# Mutating a minibinder against the transcriptional initiation protein Tat

The target is the transcriptional initiation protein Tat from Intrasporangiaceae.

Target sequence: MLTLGLAAPPESGGATATTSAQAAPATPVTIAAAPAAVTYSLRMQAVRIAASKKGDPYRWGAAGPYAFDCSGLVYYIYRTRLHRSMPRGANDQRLASIPISKSQKRPGDLIFFMSGGRAYHVGIYAGYGRIWHAPRPGQVVQLSRIWTSYYVVRRAR

Starting binder: QSLVDEFMKEMRKYKKKNGKMSEKDFTKEFKKFVKRKKAEGLYTDEELDELAMVFPEEFYDEIFR

Computed backbone of the complex, before any changes:
Amino acid sequence: MLTLGLAAPPESGGATATTSAQAAPATPVTIAAAPAAVTYSLRMQAVRIAASKKGDPYRWGAAGPYAFDCSGLVYYIYRTRLHRSMPRGANDQRLASIPISKSQKRPGDLIFFMSGGRAYHVGIYAGYGRIWHAPRPGQVVQLSRIWTSYYVVRRAR
Amino acid sequence: QSLVDEFMKEMRKYKKKNGKMSEKDFTKEFKKFVKRKKAEGLYTDEELDELAMVFPEEFYDEIFR
Repeated sequence: MLTLGLAAPPESGGATATTSAQAAPATPVTIAAAPAAVTYSLRMQAVRIAASKKGDPYRWGAAGPYAFDCSGLVYYIYRTRLHRSMPRGANDQRLASIPISKSQKRPGDLIFFMSGGRAYHVGIYAGYGRIWHAPRPGQVVQLSRIWTSYYVVRRAR
Repeated sequence: QSLVDEFMKEMRKYKKKNGKMSEKDFTKEFKKFVKRKKAEGLYTDEELDELAMVFPEEFYDEIFR
């Protein structure tokens, strides 16, 4: 169960070298503190979901769960999995999202590749100048370097 | 003017001649285009890699619809 939130905590359990039979009142077994439930920011959850789709094929018009076009991957991640308002097409996604300067981009932000005042392609920023995206027919969801300076950064609401 | 524009023009011609274009057809034609441009010798491998990265979403809507 590597679903969101369910990769989370083991329940109290770690006793393990469980003590032998007890002559005195039972000492509670002190296990190492259960790992804190892992809580990821929205954007970090987005990156993890994007990475989980690595290798899924590009398909025109698809928005998951197992095939995507570029904006379909973003729609699947933010709208379907994370329950955020997110339009279906790339340029509408750009217009609906919060402007972020290039220098302030963070993993999970949206990278919109621009031509003529419109976004023609989109990916999920993964840090280190790279994005998760579904590039084109014949390819798969993959991690790619940002290959041009003609892009803007947006943050999902 | 650009390689992207040139390829898109060729694919619009393909669609006009053949009706719709499948994603499999697109992949075959894209590979042919890249092979031809390499043979012409007018572009570096870096230029071809950059231009071959993606095409506009609206273009796919046009040719696959």

No binding was measured; every structure and outcome here is a computed prediction.

## Design 1: F26M, E57I and F64P

When introduced into the starting binder, our first parent sequence, F26M, E57I and F64P are predicted to impair binding severely. No reliable pose emerges. In the parent, Phe26 rests on the target's Pro137, and Phe64 on its Trp60 and Pro137. Binder Glu57 hydrogen-bonds to the target's Ser71 and Ala90 backbone, which isoleucine's side chain cannot do. Proline may also disrupt the binder's fourth helix, so blame cannot be assigned.

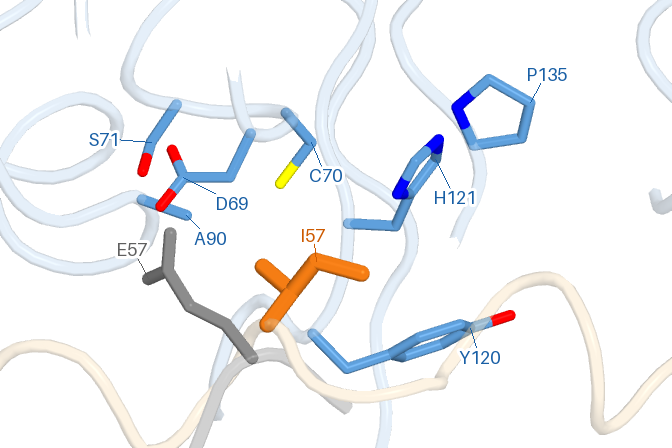
E57I, with the old side chain gray, the new one orange and target residues, including Asp69, Ser71 and Ala90, blue. In every panel, a dashed line is a polar contact in that particular model; only those that persist from model to model count as bonds in the text.

## Design 2: P56N, E57M and R65A

It seems from the prediction that the P56N, E57M, R65A variant binds far less strongly than the parent sequence. Its placement is uncertain. Binder Pro56 lay against target Tyr120, while Arg65 only grazed target Trp60. Losing Glu57's polar group again is a plausible cause, as is loosening the loop at Pro56.

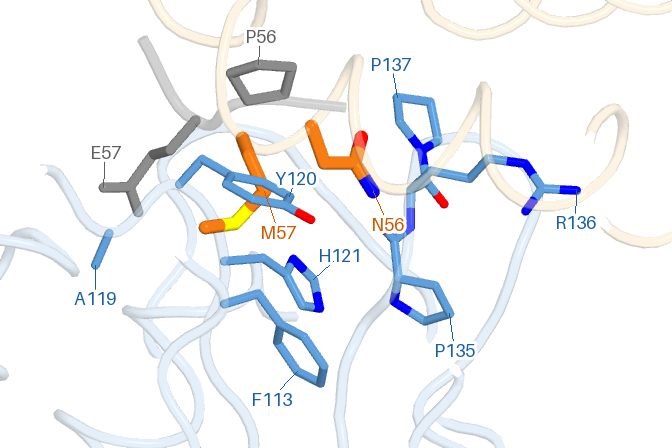
E57M and P56N laid onto the parent's pose, near target Tyr120, His121 and Pro135.

## Design 3: V54N

The V54N change seems to hurt predicted binding badly. Binder Val54 nestles among the target's Tyr120, His121, Pro135 and Trp147, whereas the variant finds no convincing position. These rings probably favor a nonpolar partner, since an amide buried here would give up its hydrogen bonds to water.

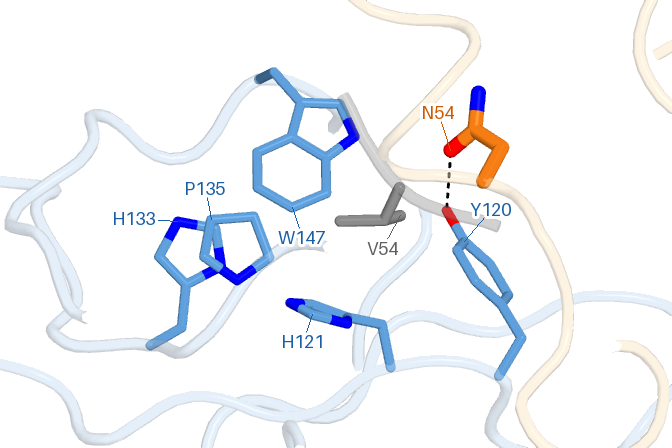
V54N among target Tyr120, His121, Pro135 and Trp147.

## Design 4: E23L, E50N and Y60K

The modelled complex bearing E23L, E50N and Y60K is likely looser than the parent's. Binder Leu23 keeps Glu23's contact with target Pro137 but loses those with Arg59 and Trp60. Asn50 picks up target Trp147. Lys60 trades the tyrosine's packing on target Tyr58, Arg136 and Pro137 for contacts with Trp60, Asp69 and Ser71, including a salt bridge to Asp69, but sits near the like-charged Arg88.

The binder shifts, and its Phe26, Phe30 and Val54 lose their respective contacts with target Pro137, Arg136 and Pro135. The new interactions apparently cannot repay these losses.

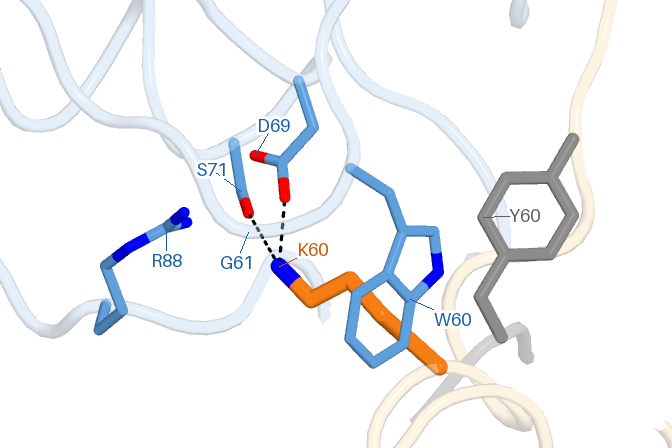
Y60K near target Trp60, Asp69, Ser71 and Arg88, with the old binder laid onto the new pose.

## Design 5: A52G, V54P and Y60L

In this binder, A52G, V54P and Y60L together are predicted to improve binding, and the variant becomes the parent sequence. Binder Pro54 leaves target Tyr120 but still sits against His121, Pro135 and Trp147. Leu60 retains only the contact with target Pro137, and the backbone hydrogen bond to target Arg136 passes from binder residue 52 to Leu51. Proline may stiffen the loop while keeping it nonpolar, though no mutation can be credited individually.

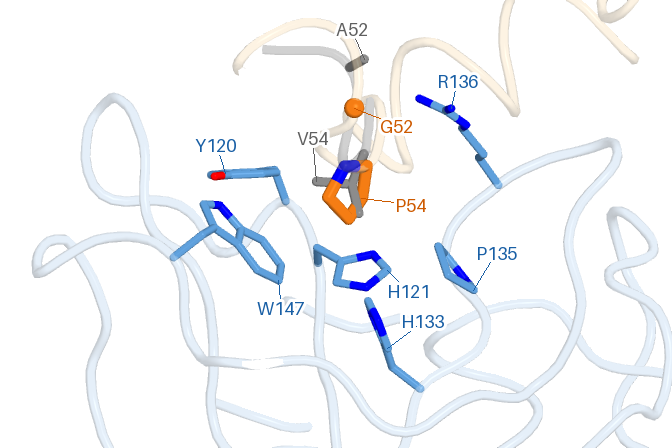
V54P and A52G beside target His121, Pro135, Arg136 and Trp147.

## Design 6: T27V

The T27V variant is predicted to bind more strongly than the parent sequence and takes its place. Thr27, in the binder's second helix, only brushed target Pro137 and Gly138; Val27 packs against Pro137. Exchanging a hydroxyl for a methyl barely alters shape, so the gain probably comes from a better match to the nonpolar proline ring.

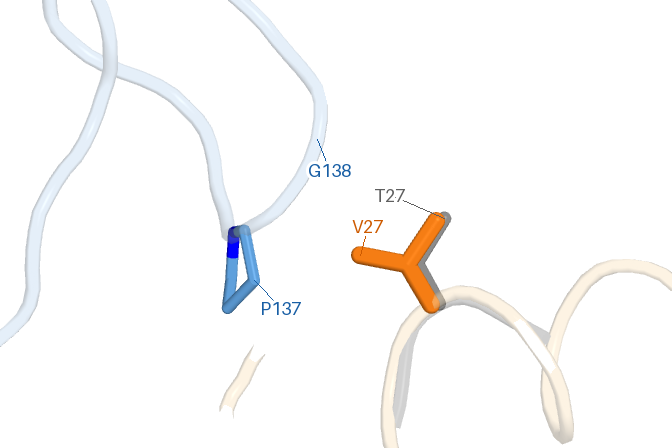
T27V next to target Pro137 and Gly138.

## Design 7: E23R, F55W and D61F

The E23R, F55W and D61F changes seem to hurt greatly in the prediction, leaving no trustworthy pose. Arginine at binder position 23 would put a positive charge beside target Arg59. Tryptophan adds bulk where Phe55 lay on target Arg136, and phenylalanine cannot reproduce Asp61's hydrogen bond to target Trp60. Any of these could be responsible.

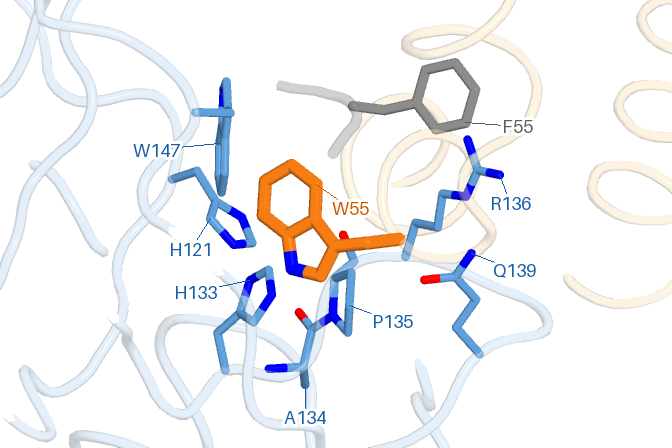
F55W laid onto the parent's pose, near target Pro135, Arg136 and Trp147.

## Design 8: E23F, G52E and F64V

The predicted complex with E23F, G52E and F64V is likely much looser than the parent's. Its arrangement is unresolved. Binder Glu23 and Phe64 both touched target Trp60, so this design probably disturbs that residue's packing twice over. Gly52 hardly met target Arg136, and glutamate's effect there cannot be separated out.

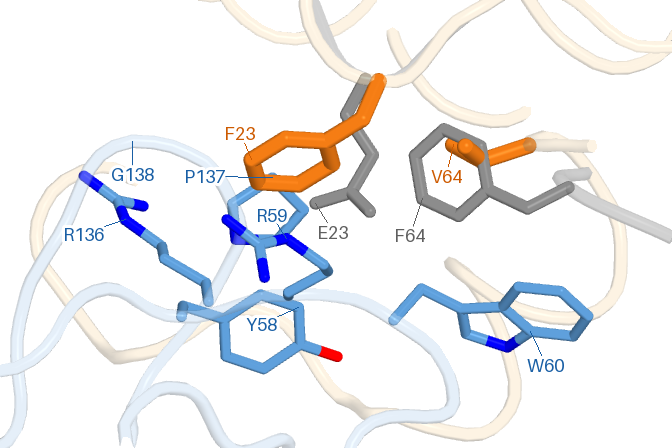
E23F and F64V laid onto the parent's pose, around target Arg59, Trp60 and Pro137.

## Design 9: L51Q

When introduced into this binder, L51Q has essentially no effect on predicted binding, and it is not carried forward. Gln51 hydrogen-bonds to target Gln142, while the backbone bond to target Arg136 moves to binder Glu50. The backbone of binder Gly52 also bonds to target Gln139. This end of the third helix appears adaptable, and extra hydrogen bonds need not bring a net gain.

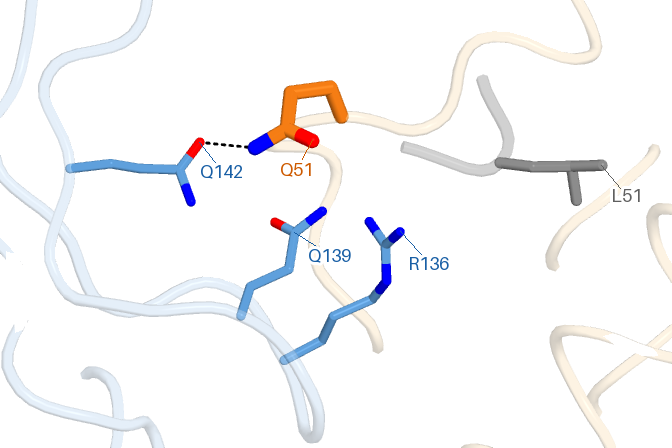
L51Q near target Arg136, Gln139 and Gln142, with the old binder laid onto the new pose.

## Design 10: F30Y, L51D and F55E

It seems that the F30Y, L51D, F55E variant binds far less strongly than the parent sequence in the model, which cannot place it with confidence. All three binder positions contacted target Arg136: the phenylalanines by packing, Leu51 through its backbone. Acids might look attractive beside an arginine, but here they may be poor substitutes for nonpolar packing.

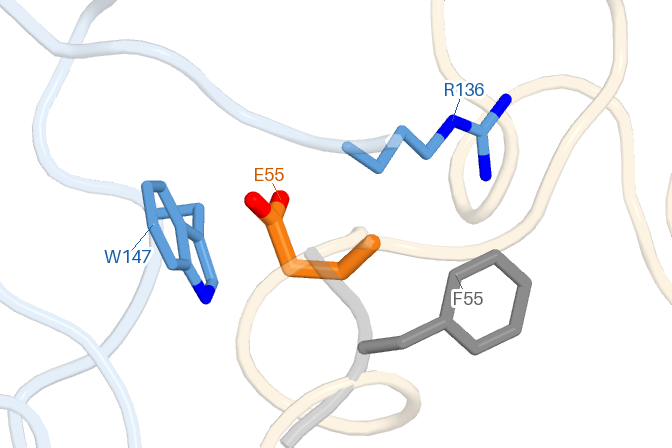
F55E laid onto the parent's pose, beside target Arg136 and Trp147.

## Design 11: V27T, P54R and P56D

The V27T, P54R and P56D changes seem to hurt predicted binding severely. No dependable complex results. V27T undoes the earlier gain at target Pro137, while the other mutations put charges into the binder loop that covered target Tyr120, His121, Pro135 and Trp147. As with V54N, polar groups probably suit this surface poorly.

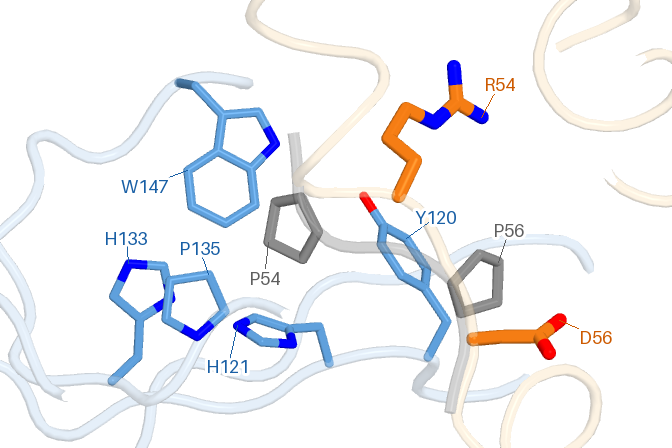
P54R and P56D by target Tyr120, His121, Pro135 and Trp147.

## Design 12: E23D

The computed complex bearing E23D is likely far looser than the parent's. Binder Asp23 still hydrogen-bonds to the backbone of target Trp60 but no longer packs on Arg59 or Trp60. The charge is unchanged, so glutamate's extra methylene probably matters, supplying reach and contact surface. Aspartate is also less comfortable in a helix.

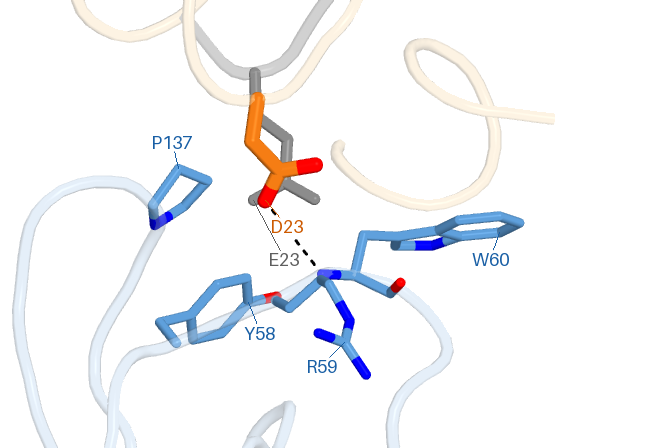
E23D beside target Arg59 and Trp60.

## Design 13: P54Y, P56A and E57D

Introduced together, P54Y, P56A and E57D are predicted to impair binding greatly. Binder Tyr54 touches target Tyr120 and Trp147 but gives up His121 and Pro135, while Ala56 stays on Tyr120. Asp57, apparently too short, loses the hydrogen bonds to target Ser71, Ala90 and Tyr120. Binder Leu51 and Leu60 also let go of target Arg136 and Pro137, suggesting a wider loss of fit.

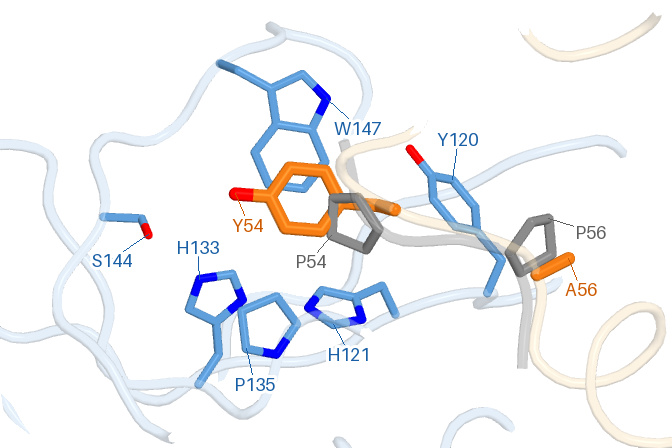
P54Y and P56A near target Tyr120, His121, Pro135 and Trp147.

## Design 14: F30Y, L51F and F64V

The F30Y, L51F, F64V variant is predicted to bind much less strongly than the parent sequence. Binder Tyr30 keeps its packing on target Arg136 and adds a hydrogen bond, but Phe51 loses the backbone bond to that arginine. Val64 touches target Trp60 without reaching Pro137, and binder Met53 moves from target Trp147 to Pro135 and Gln139. The losses presumably outweigh the gains.

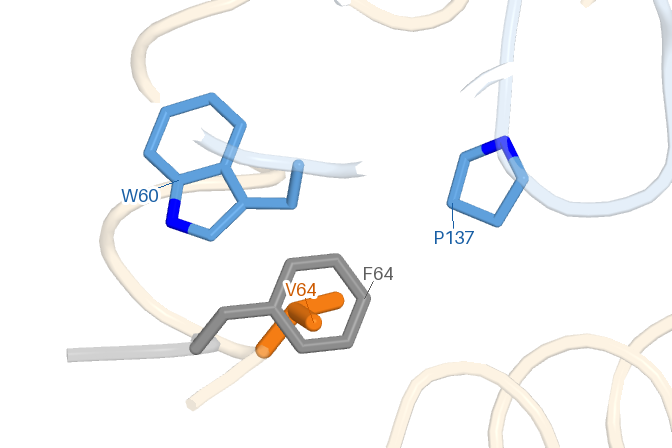
F64V with target Trp60 and Pro137.

## Design 15: E57Q

The E57Q change seems to hurt predicted binding. Binder Gln57 keeps the backbone-to-backbone hydrogen bond with target Tyr120 but loses the bonds to Ser71 and the Ala90 backbone. Removing the charge near target Asp69 might have relieved repulsion, yet the carboxylate's hydrogen bonds appear to be worth more. Length alone is not enough here.

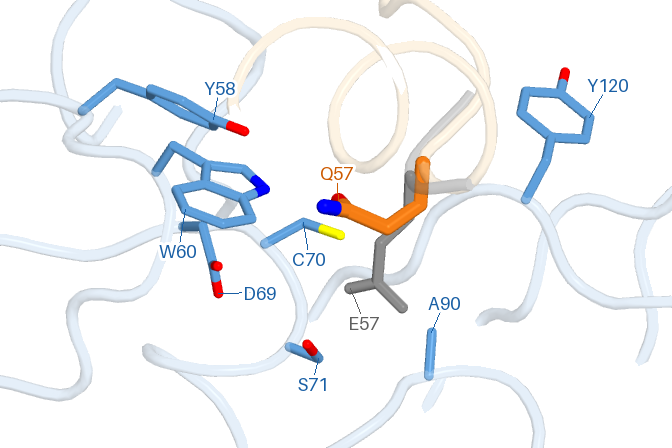
E57Q near target Asp69, Ser71, Ala90 and Tyr120.

## Design 16: F64V

The modelled complex bearing F64V alone is likely far looser than the parent's. No clear pose is found. Binder Phe64 spans target Trp60 and Pro137, which valine is probably too small to do. This mutation could by itself account for the outcomes of designs 8 and 14, so those say little about its companions.

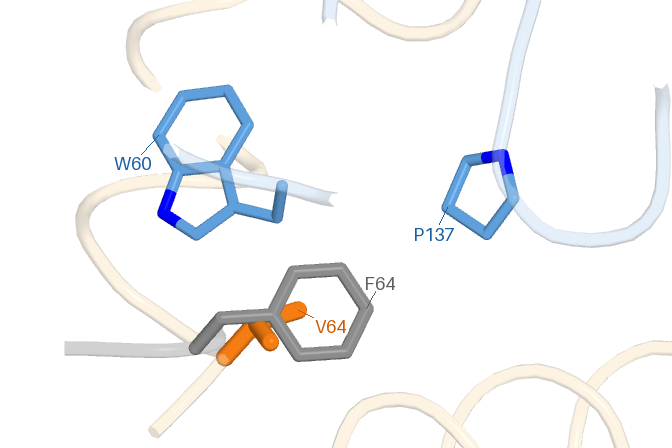
F64V alone, beside target Trp60 and Pro137.

## Design 17: F64L

When introduced into this binder, F64L is predicted to impair binding severely. Binder Leu64 stays on target Trp60 but loses Pro137. Hydrophobicity therefore seems insufficient: the position appears to need the reach and flat face of the phenyl ring.

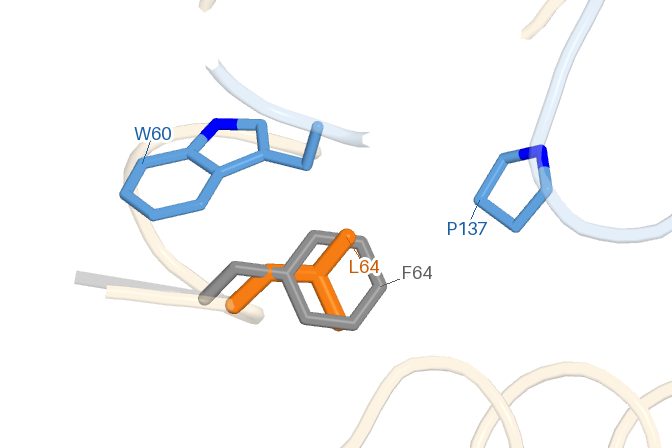
F64L beside target Trp60 and Pro137.

## The final design

The best binder is design 6, which carries T27V, A52G, V54P and Y60L. Its interface is modelled with confidence, and it is predicted to bind far better than the starting sequence.

Final binder: QSLVDEFMKEMRKYKKKNGKMSEKDFVKEFKKFVKRKKAEGLYTDEELDELGMPFPEEFLDEIFR

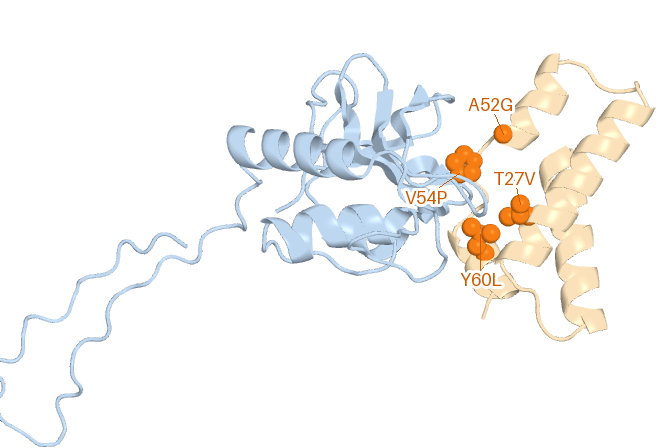
The whole final complex, with the target pale blue, the binder pale orange and side chains that differ from the start as orange spheres.

## What this target wants

The predictions favor nonpolar cover for target Pro137, supplied by binder Phe26, Val27, Leu60 and Phe64, with the ring of Phe64 also reaching target Trp60. They favor a compact nonpolar residue at binder position 54, such as proline, against target His121, Pro135 and Trp147.

Glutamate is preferred at binder position 23, where it lies along target Arg59 and Trp60, and at 57, where it hydrogen-bonds to target Ser71 and Ala90. Binder Phe30 and Phe55 on target Arg136, Met53 on Trp147, Pro56 on Tyr120, Glu58 paired with Arg118 and Asp61 bonded to Trp60 complete the interface, though none is tested alone. Binder position 51 tolerates glutamine.

On these predictions, avoid polar or bulky residues at binder position 54, aliphatic replacements for Phe64, shortening either key glutamate, and neutralizing Glu57.